# Mutational analysis of a nanobody against a Ruminococcus amidoligase family protein

The target was an amidoligase family protein from Ruminococcus.

Target sequence: MSSNFDGIKTRKYGIEIEMTGLTRSQAAKAMANVLDGRVEHEGGSYDKYVVTDAKNRKWAVVYDGSINCYNSNGDRASKSYSVEMNSPVLEYEDIPLLQEVVRALRRAGGVTGPRYCAG

Starting nanobody, numbered sequentially like the target: QVQLQESGGGLVQAGGSLRLSCAASGSDISNSDAGWYRQAPGKQRELVAHSLPNGRTDYADSVKGRFTISRDNAKNTVYLQMNSLKPEDTAVYYCNAFLQTRTGRFEGYWGQGTQVTVSS

This is the structural model for those sequences.
Amino acid sequence: MSSNFDGIKTRKYGIEIEMTGLTRSQAAKAMANVLDGRVEHEGGSYDKYVVTDAKNRKWAVVYDGSINCYNSNGDRASKSYSVEMNSPVLEYEDIPLLQEVVRALRRAGGVTGPRYCAG
Amino acid sequence: QVQLQESGGGLVQAGGSLRLSCAASGSDISNSDAGWYRQAPGKQRELVAHSLPNGRTDYADSVKGRFTISRDNAKNTVYLQMNSLKPEDTAVYYCNAFLQTRTGRFEGYWGQGTQVTVSS
């Protein structure tokens, strides 16, 4: 439940974006340009990358096994192109920044939606 | 500034081999995301092979077992060894890499492409 009218500008939120078309490393680097951020590869079972923005908030890029990506023959494409971006807790004033992050991901080859992983 | 230059394309008979080179200048390719893409006439550009940081590689299913991506960091160069070539491998091959500029930003760079033509 949210106060849609009174609380929109004070509501905090987080965004998860699933994509293909680029690797987790490429995604993290593209985001770092926009966030003026520092990239760290934490690894682990999700091959996690973290981008620390100018407000010291952590944006994550991980493997997401639920993302299906297919080549033109209908076979599954490489897991290297399964990318989930998780934002930190964001505020209303961050919407323009989030939009720039999404644009940077698209420019780097990111594709949201099913089917093929080729850029 | 930062540039990628492909070379090594040409005309080859089916079953033959070629090695493509992608030389980087103006930035160090050693720990970059680098890869080869190709585009045949009338088709969209498609991934062929990727070399990821820490040495991992990845290939399109259509080229697995026939193509090998590698690096020579001393020469600041990424290679694509293409064996058992088929006419359907005919395309312009492009090198792509995410490289750090002098200002510290990461940018994607593309070479101008090198033509590979495989005749039957």

All structures and binding outcomes were computational estimates, and none was measured.

## 1. Asp58→Asn/Phe106→Leu

This pair of mutations was predicted to impair binding relative to the parent, the best design so far. Binder Asp58 in CDR2 had hydrogen-bonded to target Ser78, while Phe106 in CDR3 lay against target Lys29 and made a backbone hydrogen bond to target Asn33. The variant could not be placed reliably, so neither the lost charge nor the lost ring could be singled out.

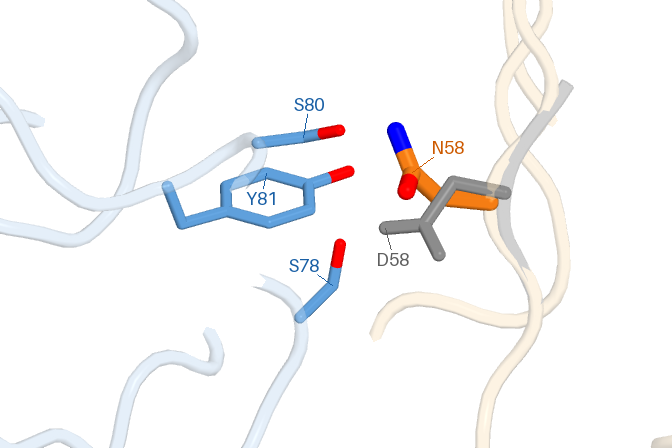
Asp58→Asn, overlaid on the parent's pose near target Ser78, Ser80 and Tyr81, with the old side chain gray, the new one orange and target residues blue. Dashes in these pictures mark polar contacts in a single prediction; the description keeps to bonds found in a majority of the models.

## 2. Ser32→Asp/Asp33→Asn

These CDR1 mutations were expected to reduce affinity. Binder Ser32 had only grazed target Lys29, whereas Asp33 formed a salt bridge with it, hydrogen-bonded to target Thr23 and Ser25, and contacted Gln26. No dependable pose emerged, suggesting that a carboxylate moved one position along could not take over this network.

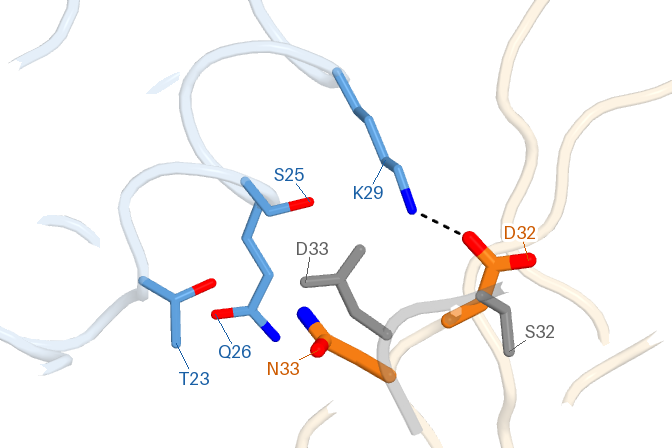
Ser32→Asp/Asp33→Asn beside target Thr23, Ser25, Gln26 and Lys29.

## 3. Tyr59→Lys

The predicted effect of Tyr59→Lys was negative. This CDR2 tyrosine had no persistent contact with the target, yet the variant's placement became uncertain. The contacts offered no explanation.

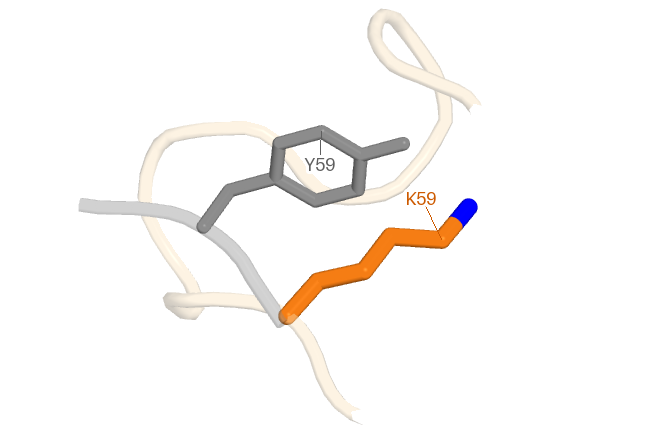
Tyr59→Lys, with no target residue near enough to draw.

## 4. Asn96→Phe/Arg105→Leu

Together, these CDR3 mutations were predicted to destabilize the complex, and the starting design remained the parent. Binder Asn96 had brushed target Gln26, while Arg105 rested against target Asn33 and hydrogen-bonded to its backbone. Leucine's side chain cannot donate that bond and phenylalanine adds bulk, but without a trustworthy pose either could have been responsible.

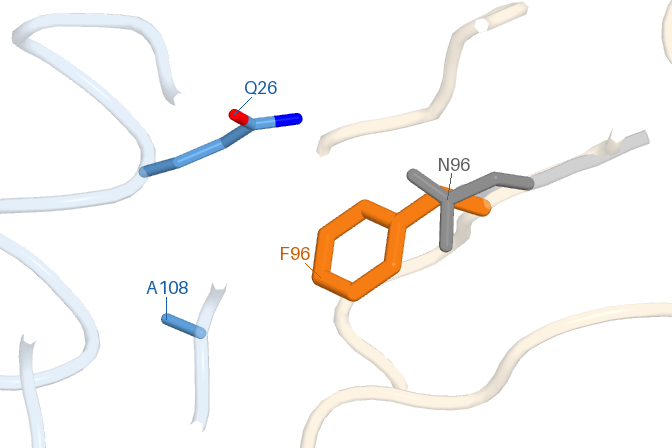
Asn96→Phe near target Gln26 and Ala108.

## 5. Glu107→Ala/Gly108→His

This CDR3 pair was expected to enhance affinity greatly, and the variant became the parent. Neither original residue had engaged the target consistently, nor did the new Ala107. Binder His108, however, settled against target Ala108 and hydrogen-bonded to its backbone. An imidazole offers both a flat surface and polar nitrogens where glycine offers no side chain, making it the likelier contributor, although this step did not separate the mutations.

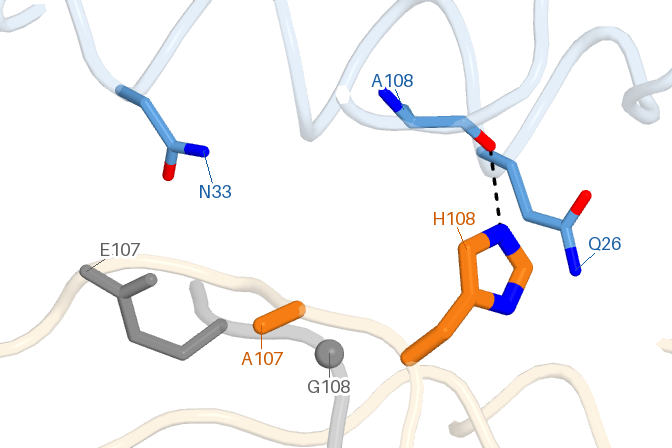
Glu107→Ala/Gly108→His near target Gln26, Asn33 and Ala108.

## 6. Arg56→Glu

Reversing this CDR2 charge was predicted to impair binding. Binder Arg56 had sat close to the similarly charged target Arg24, and glutamate removed that pairing while gaining a hydrogen bond to target Ser80. However, binder Gln44 lost contact with target Ser72, as did binder Pro53 with target Ser25. Losses elsewhere apparently outweighed the local benefit.

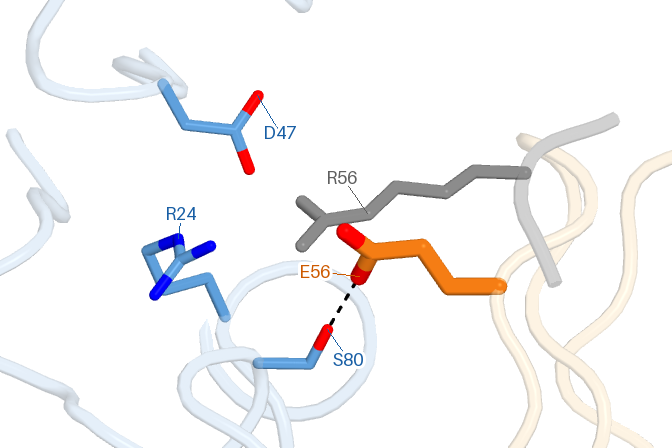
Arg56→Glu with target Arg24, Asp47 and Ser80.

## 7. Asp33→Leu/Phe106→Tyr

The predicted effect of this combination was strongly negative, and no reliable pose was found. Leucine at binder position 33 could reproduce neither the hydrogen bonds to target Thr23 and Ser25 nor the salt bridge to Lys29. That seemed a harsher change than adding a hydroxyl to the Phe106 ring beside the same lysine, but their costs were not separated.

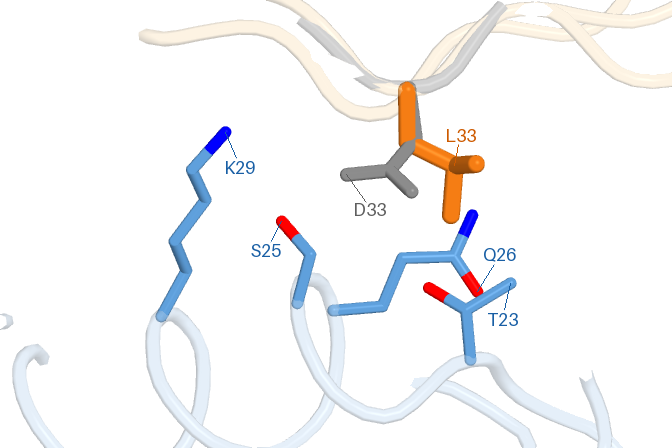
Asp33→Leu, overlaid on the parent's pose beside target Thr23, Ser25, Gln26 and Lys29.

## 8. Ser30→Lys/His108→Asp

These mutations were predicted to destabilize the complex severely, leaving its arrangement unresolved. Binder Ser30 in CDR1 had made no lasting contact, whereas His108 engaged target Ala108. Aspartate lacks the ring and cannot ordinarily donate a hydrogen bond to a backbone carbonyl, a plausible cause, though the added lysine may also have mattered.

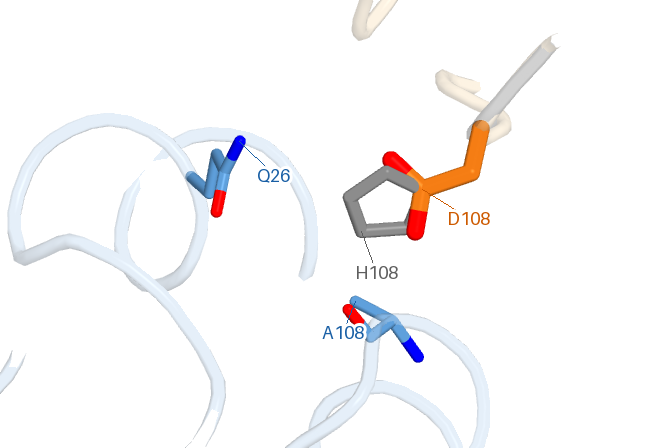
His108→Asp, overlaid on the parent's pose near target Gln26 and Ala108.

## 9. Asp58→Leu/Tyr59→Lys

This CDR2 pair was predicted to improve binding and was carried forward. Binder Asp58 had been hydrogen-bonded to target Ser78 and Ser80. Leucine instead nestled against Ser80 and Tyr81, whose aromatic ring suits a nonpolar neighbor. The gain came despite lost framework contacts, between binder Gln44 and target Ser72 and between binder Glu46 and target Asn73. Lys59 made no stable contact and had been unfavorable alone in step 3, which pointed toward leucine, although that earlier parent was different.

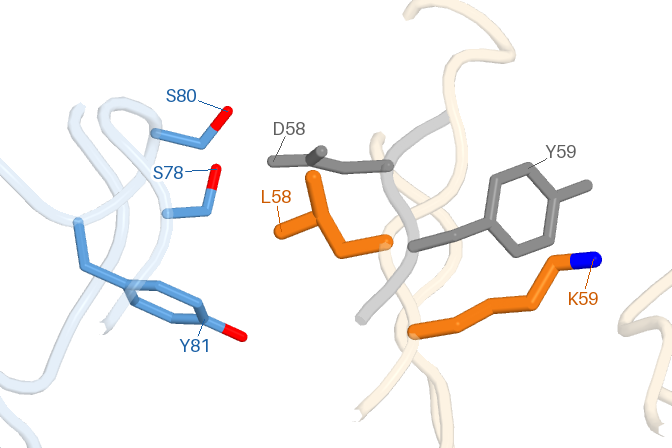
Asp58→Leu/Tyr59→Lys near target Ser78, Ser80 and Tyr81.

## 10. Leu58→Thr/Phe98→Thr

Introducing both threonines was expected to reduce affinity. Binder Thr58 kept contact with target Tyr81 and hydrogen-bonded to it, but no longer reached Ser80. In CDR3, Phe98 had spanned target Gln26, Lys29, Ala30 and Ala108, whereas threonine merely skimmed Lys29.

Binder His108 also lost its hold on target Ala108, and binder His50 no longer lay against Tyr81. Gains from binder Asp33 to target Lys29 and from binder Leu47 to target Asn71 and Asn73 apparently could not offset the diminished packing.

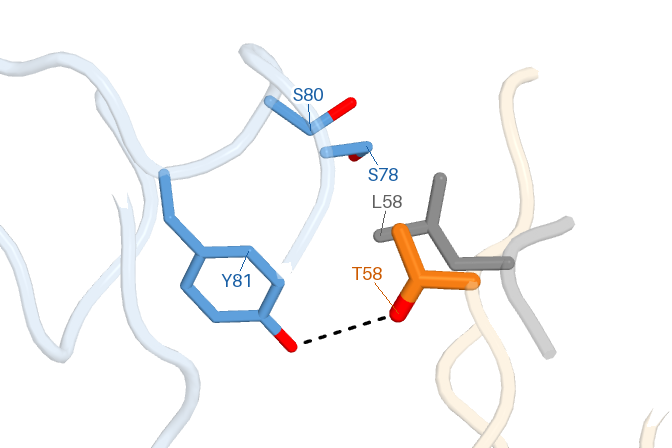
Leu58→Thr with target Ser78, Ser80 and Tyr81.

## 11. Asp33→Asn/Phe98→Leu

Although chemically modest, these mutations were predicted to impair binding sharply, and the variant had no well-defined pose. Binder Asp33 had been hydrogen-bonded to target Thr23 and Ser25, while Phe98 covered the nearby helical surface around Gln26 and Lys29. Removing charge and aromatic area together may have weakened the same patch from both sides.

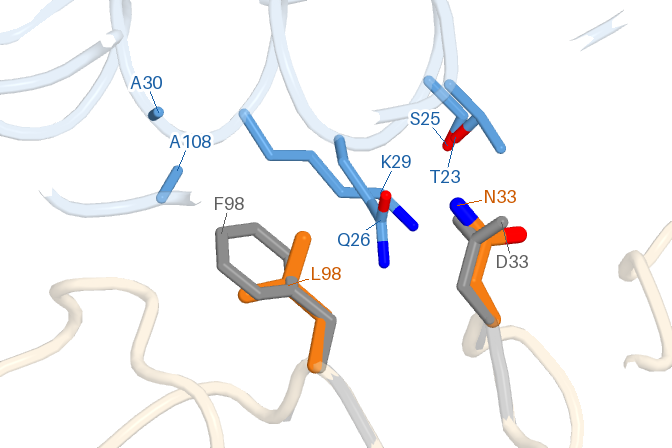
Asp33→Asn/Phe98→Leu, overlaid on the parent's pose with target Thr23, Ser25, Gln26, Lys29, Ala30 and Ala108.

## 12. Phe106→Asp

This mutation alone was expected to reduce affinity greatly. Binder Phe106 had lain along target Lys29, with its backbone bonded to target Asn33. Aspartate might in principle pair with the lysine, but no credible pose resulted. The site therefore seemed to favor a broad ring against the lysine's hydrocarbon chain over an opposing charge.

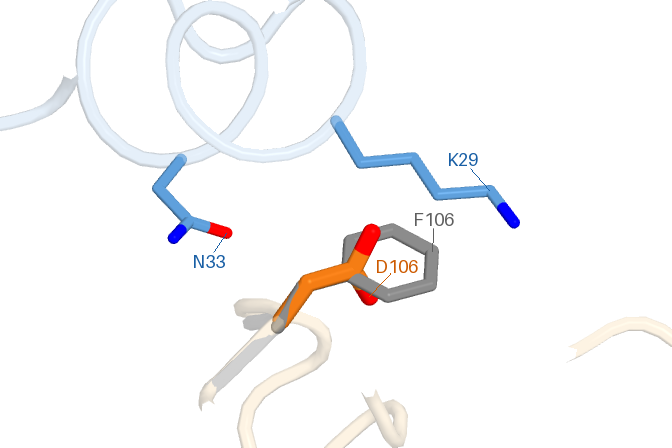
Phe106→Asp, overlaid on the parent's pose beside target Lys29 and Asn33.

## 13. Leu58→Phe

Enlarging this CDR2 side chain had a strongly negative predicted effect. Phenylalanine retained the contacts with target Ser80 and Tyr81 and also reached Thr23, while binder Arg105 gained a salt bridge to target Asp36. These additions did not explain the decline, although the rigid ring may have fitted less comfortably than leucine.

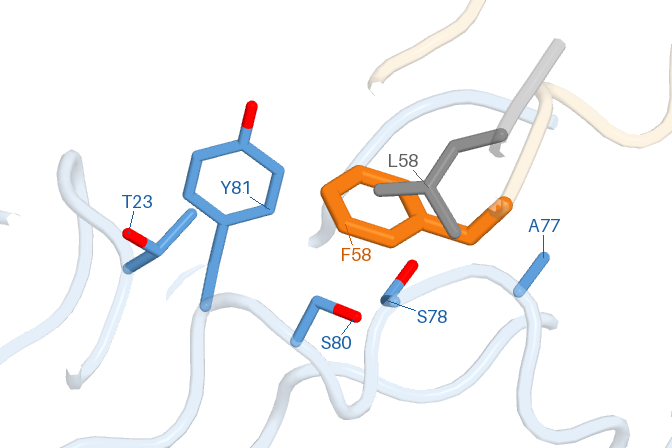
Leu58→Phe among target Thr23, Ala77, Ser78, Ser80 and Tyr81.

## 14. Ala107→Glu

Restoring the original CDR3 glutamate was predicted to stabilize the complex substantially, and this variant became the parent. Neither residue contacted the target consistently, but the pose shifted. Binder Asp33 regained its salt bridge to target Lys29, and framework Lys43 and Gln44 met target Asn73 and Ser72, respectively. Meanwhile, binder Asp33 and Leu52 lost their interactions with target Thr23, and binder Asn31 lost a backbone hydrogen bond to Lys29.

The benefit thus appeared indirect. It also implied that His108, rather than Ala107, had driven the predicted gain in step 5.

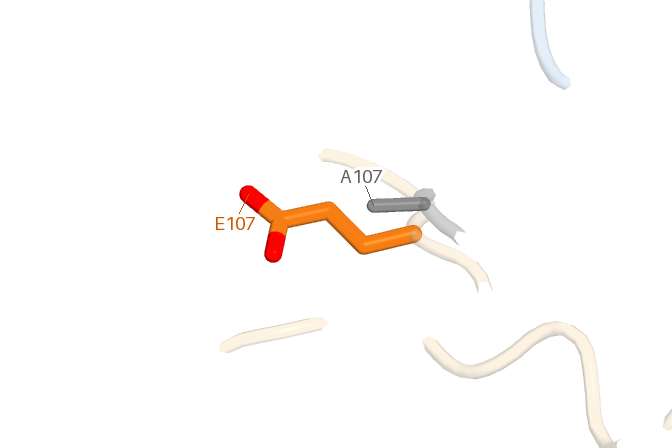
Ala107→Glu, with no target residue near enough to draw.

## 15. Asn31→Tyr/Phe106→Val

This pair was predicted to destabilize the complex markedly, and its placement was unreliable. Binder Asn31 in CDR1 had only a glancing contact with target Lys29, against which Phe106 rested. Valine preserved hydrophobicity but probably offered too little surface, consistent with step 12, though crowding by the new tyrosine could not be excluded.

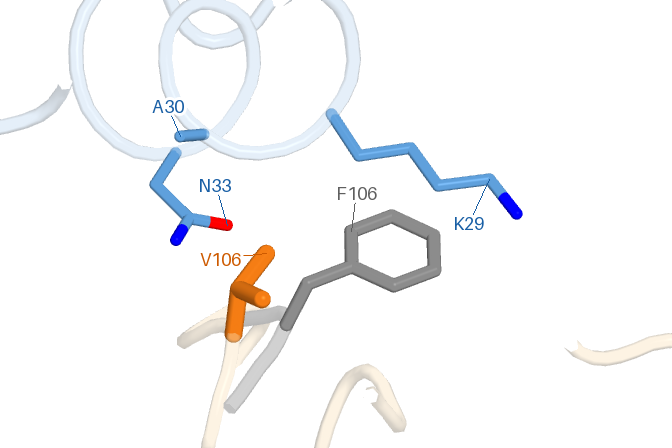
Phe106→Val, overlaid on the parent's pose near target Lys29, Ala30 and Asn33.

## 16. Asp33→Gln/Lys59→Leu

These mutations were expected to reduce affinity steeply, and no convincing pose was obtained. Binder Asp33 had bonded to target Ser25 and the Gln26 backbone and paired with Lys29, a role that longer, neutral glutamine could not fully reproduce. Binder Lys59 had bonded to target Ser80 through its backbone, which leucine could in principle retain, so the aspartate was the likelier loss.

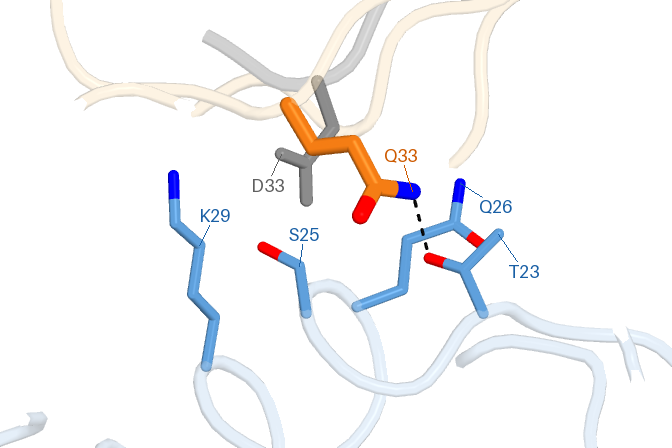
Asp33→Gln beside target Thr23, Ser25, Gln26 and Lys29.

## The best design and the target's preferences

The best design came from step 14 and differed from the start by Asp58→Leu/Tyr59→Lys/Gly108→His. Its interface was modelled with confidence, and it was predicted to bind far better than the starting nanobody.

Final sequence: QVQLQESGGGLVQAGGSLRLSCAASGSDISNSDAGWYRQAPGKQRELVAHSLPNGRTLKADSVKGRFTISRDNAKNTVYLQMNSLKPEDTAVYYCNAFLQTRTGRFEHYWGQGTQVTVSS

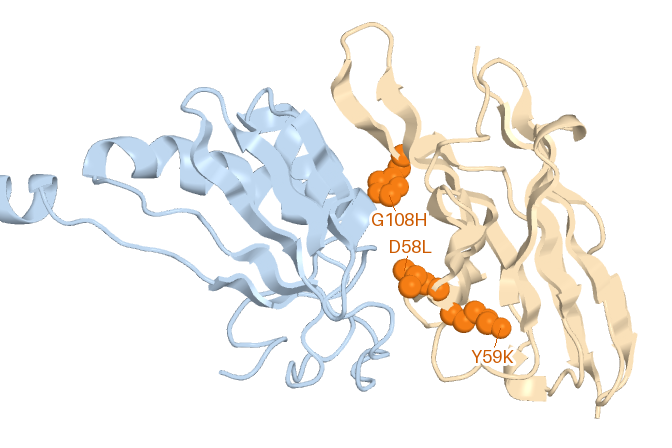
The final complex, with the target pale blue, the binder pale orange and side chains differing from the start as orange spheres.

Around the target's Lys29 helix, the predictions favored a short acidic side chain at binder position 33, phenylalanines at 98 and 106, and Arg105 bonding to the backbone of target Asn33. Every variant that replaced one of these fared worse, although only position 106 was tested alone. Binder position 108 favored histidine, which could both cover target Ala108 and bond to its backbone, with glutamate preferred to alanine at 107.

At the target's Ser80–Tyr81 loop, the predictions favored a medium-sized aliphatic residue at binder position 58, supported by Leu47, His50 and the backbone of Lys59. Binder Arg56 was worth retaining despite nearby target Arg24, and in the final model it formed a salt bridge with target Asp47 and a hydrogen bond with Tyr49. The changes to avoid, on these predictions, were neutralizing binder Asp33, shrinking the CDR3 rings, placing an acid at 56, 106 or 108, and enlarging Leu58 to phenylalanine.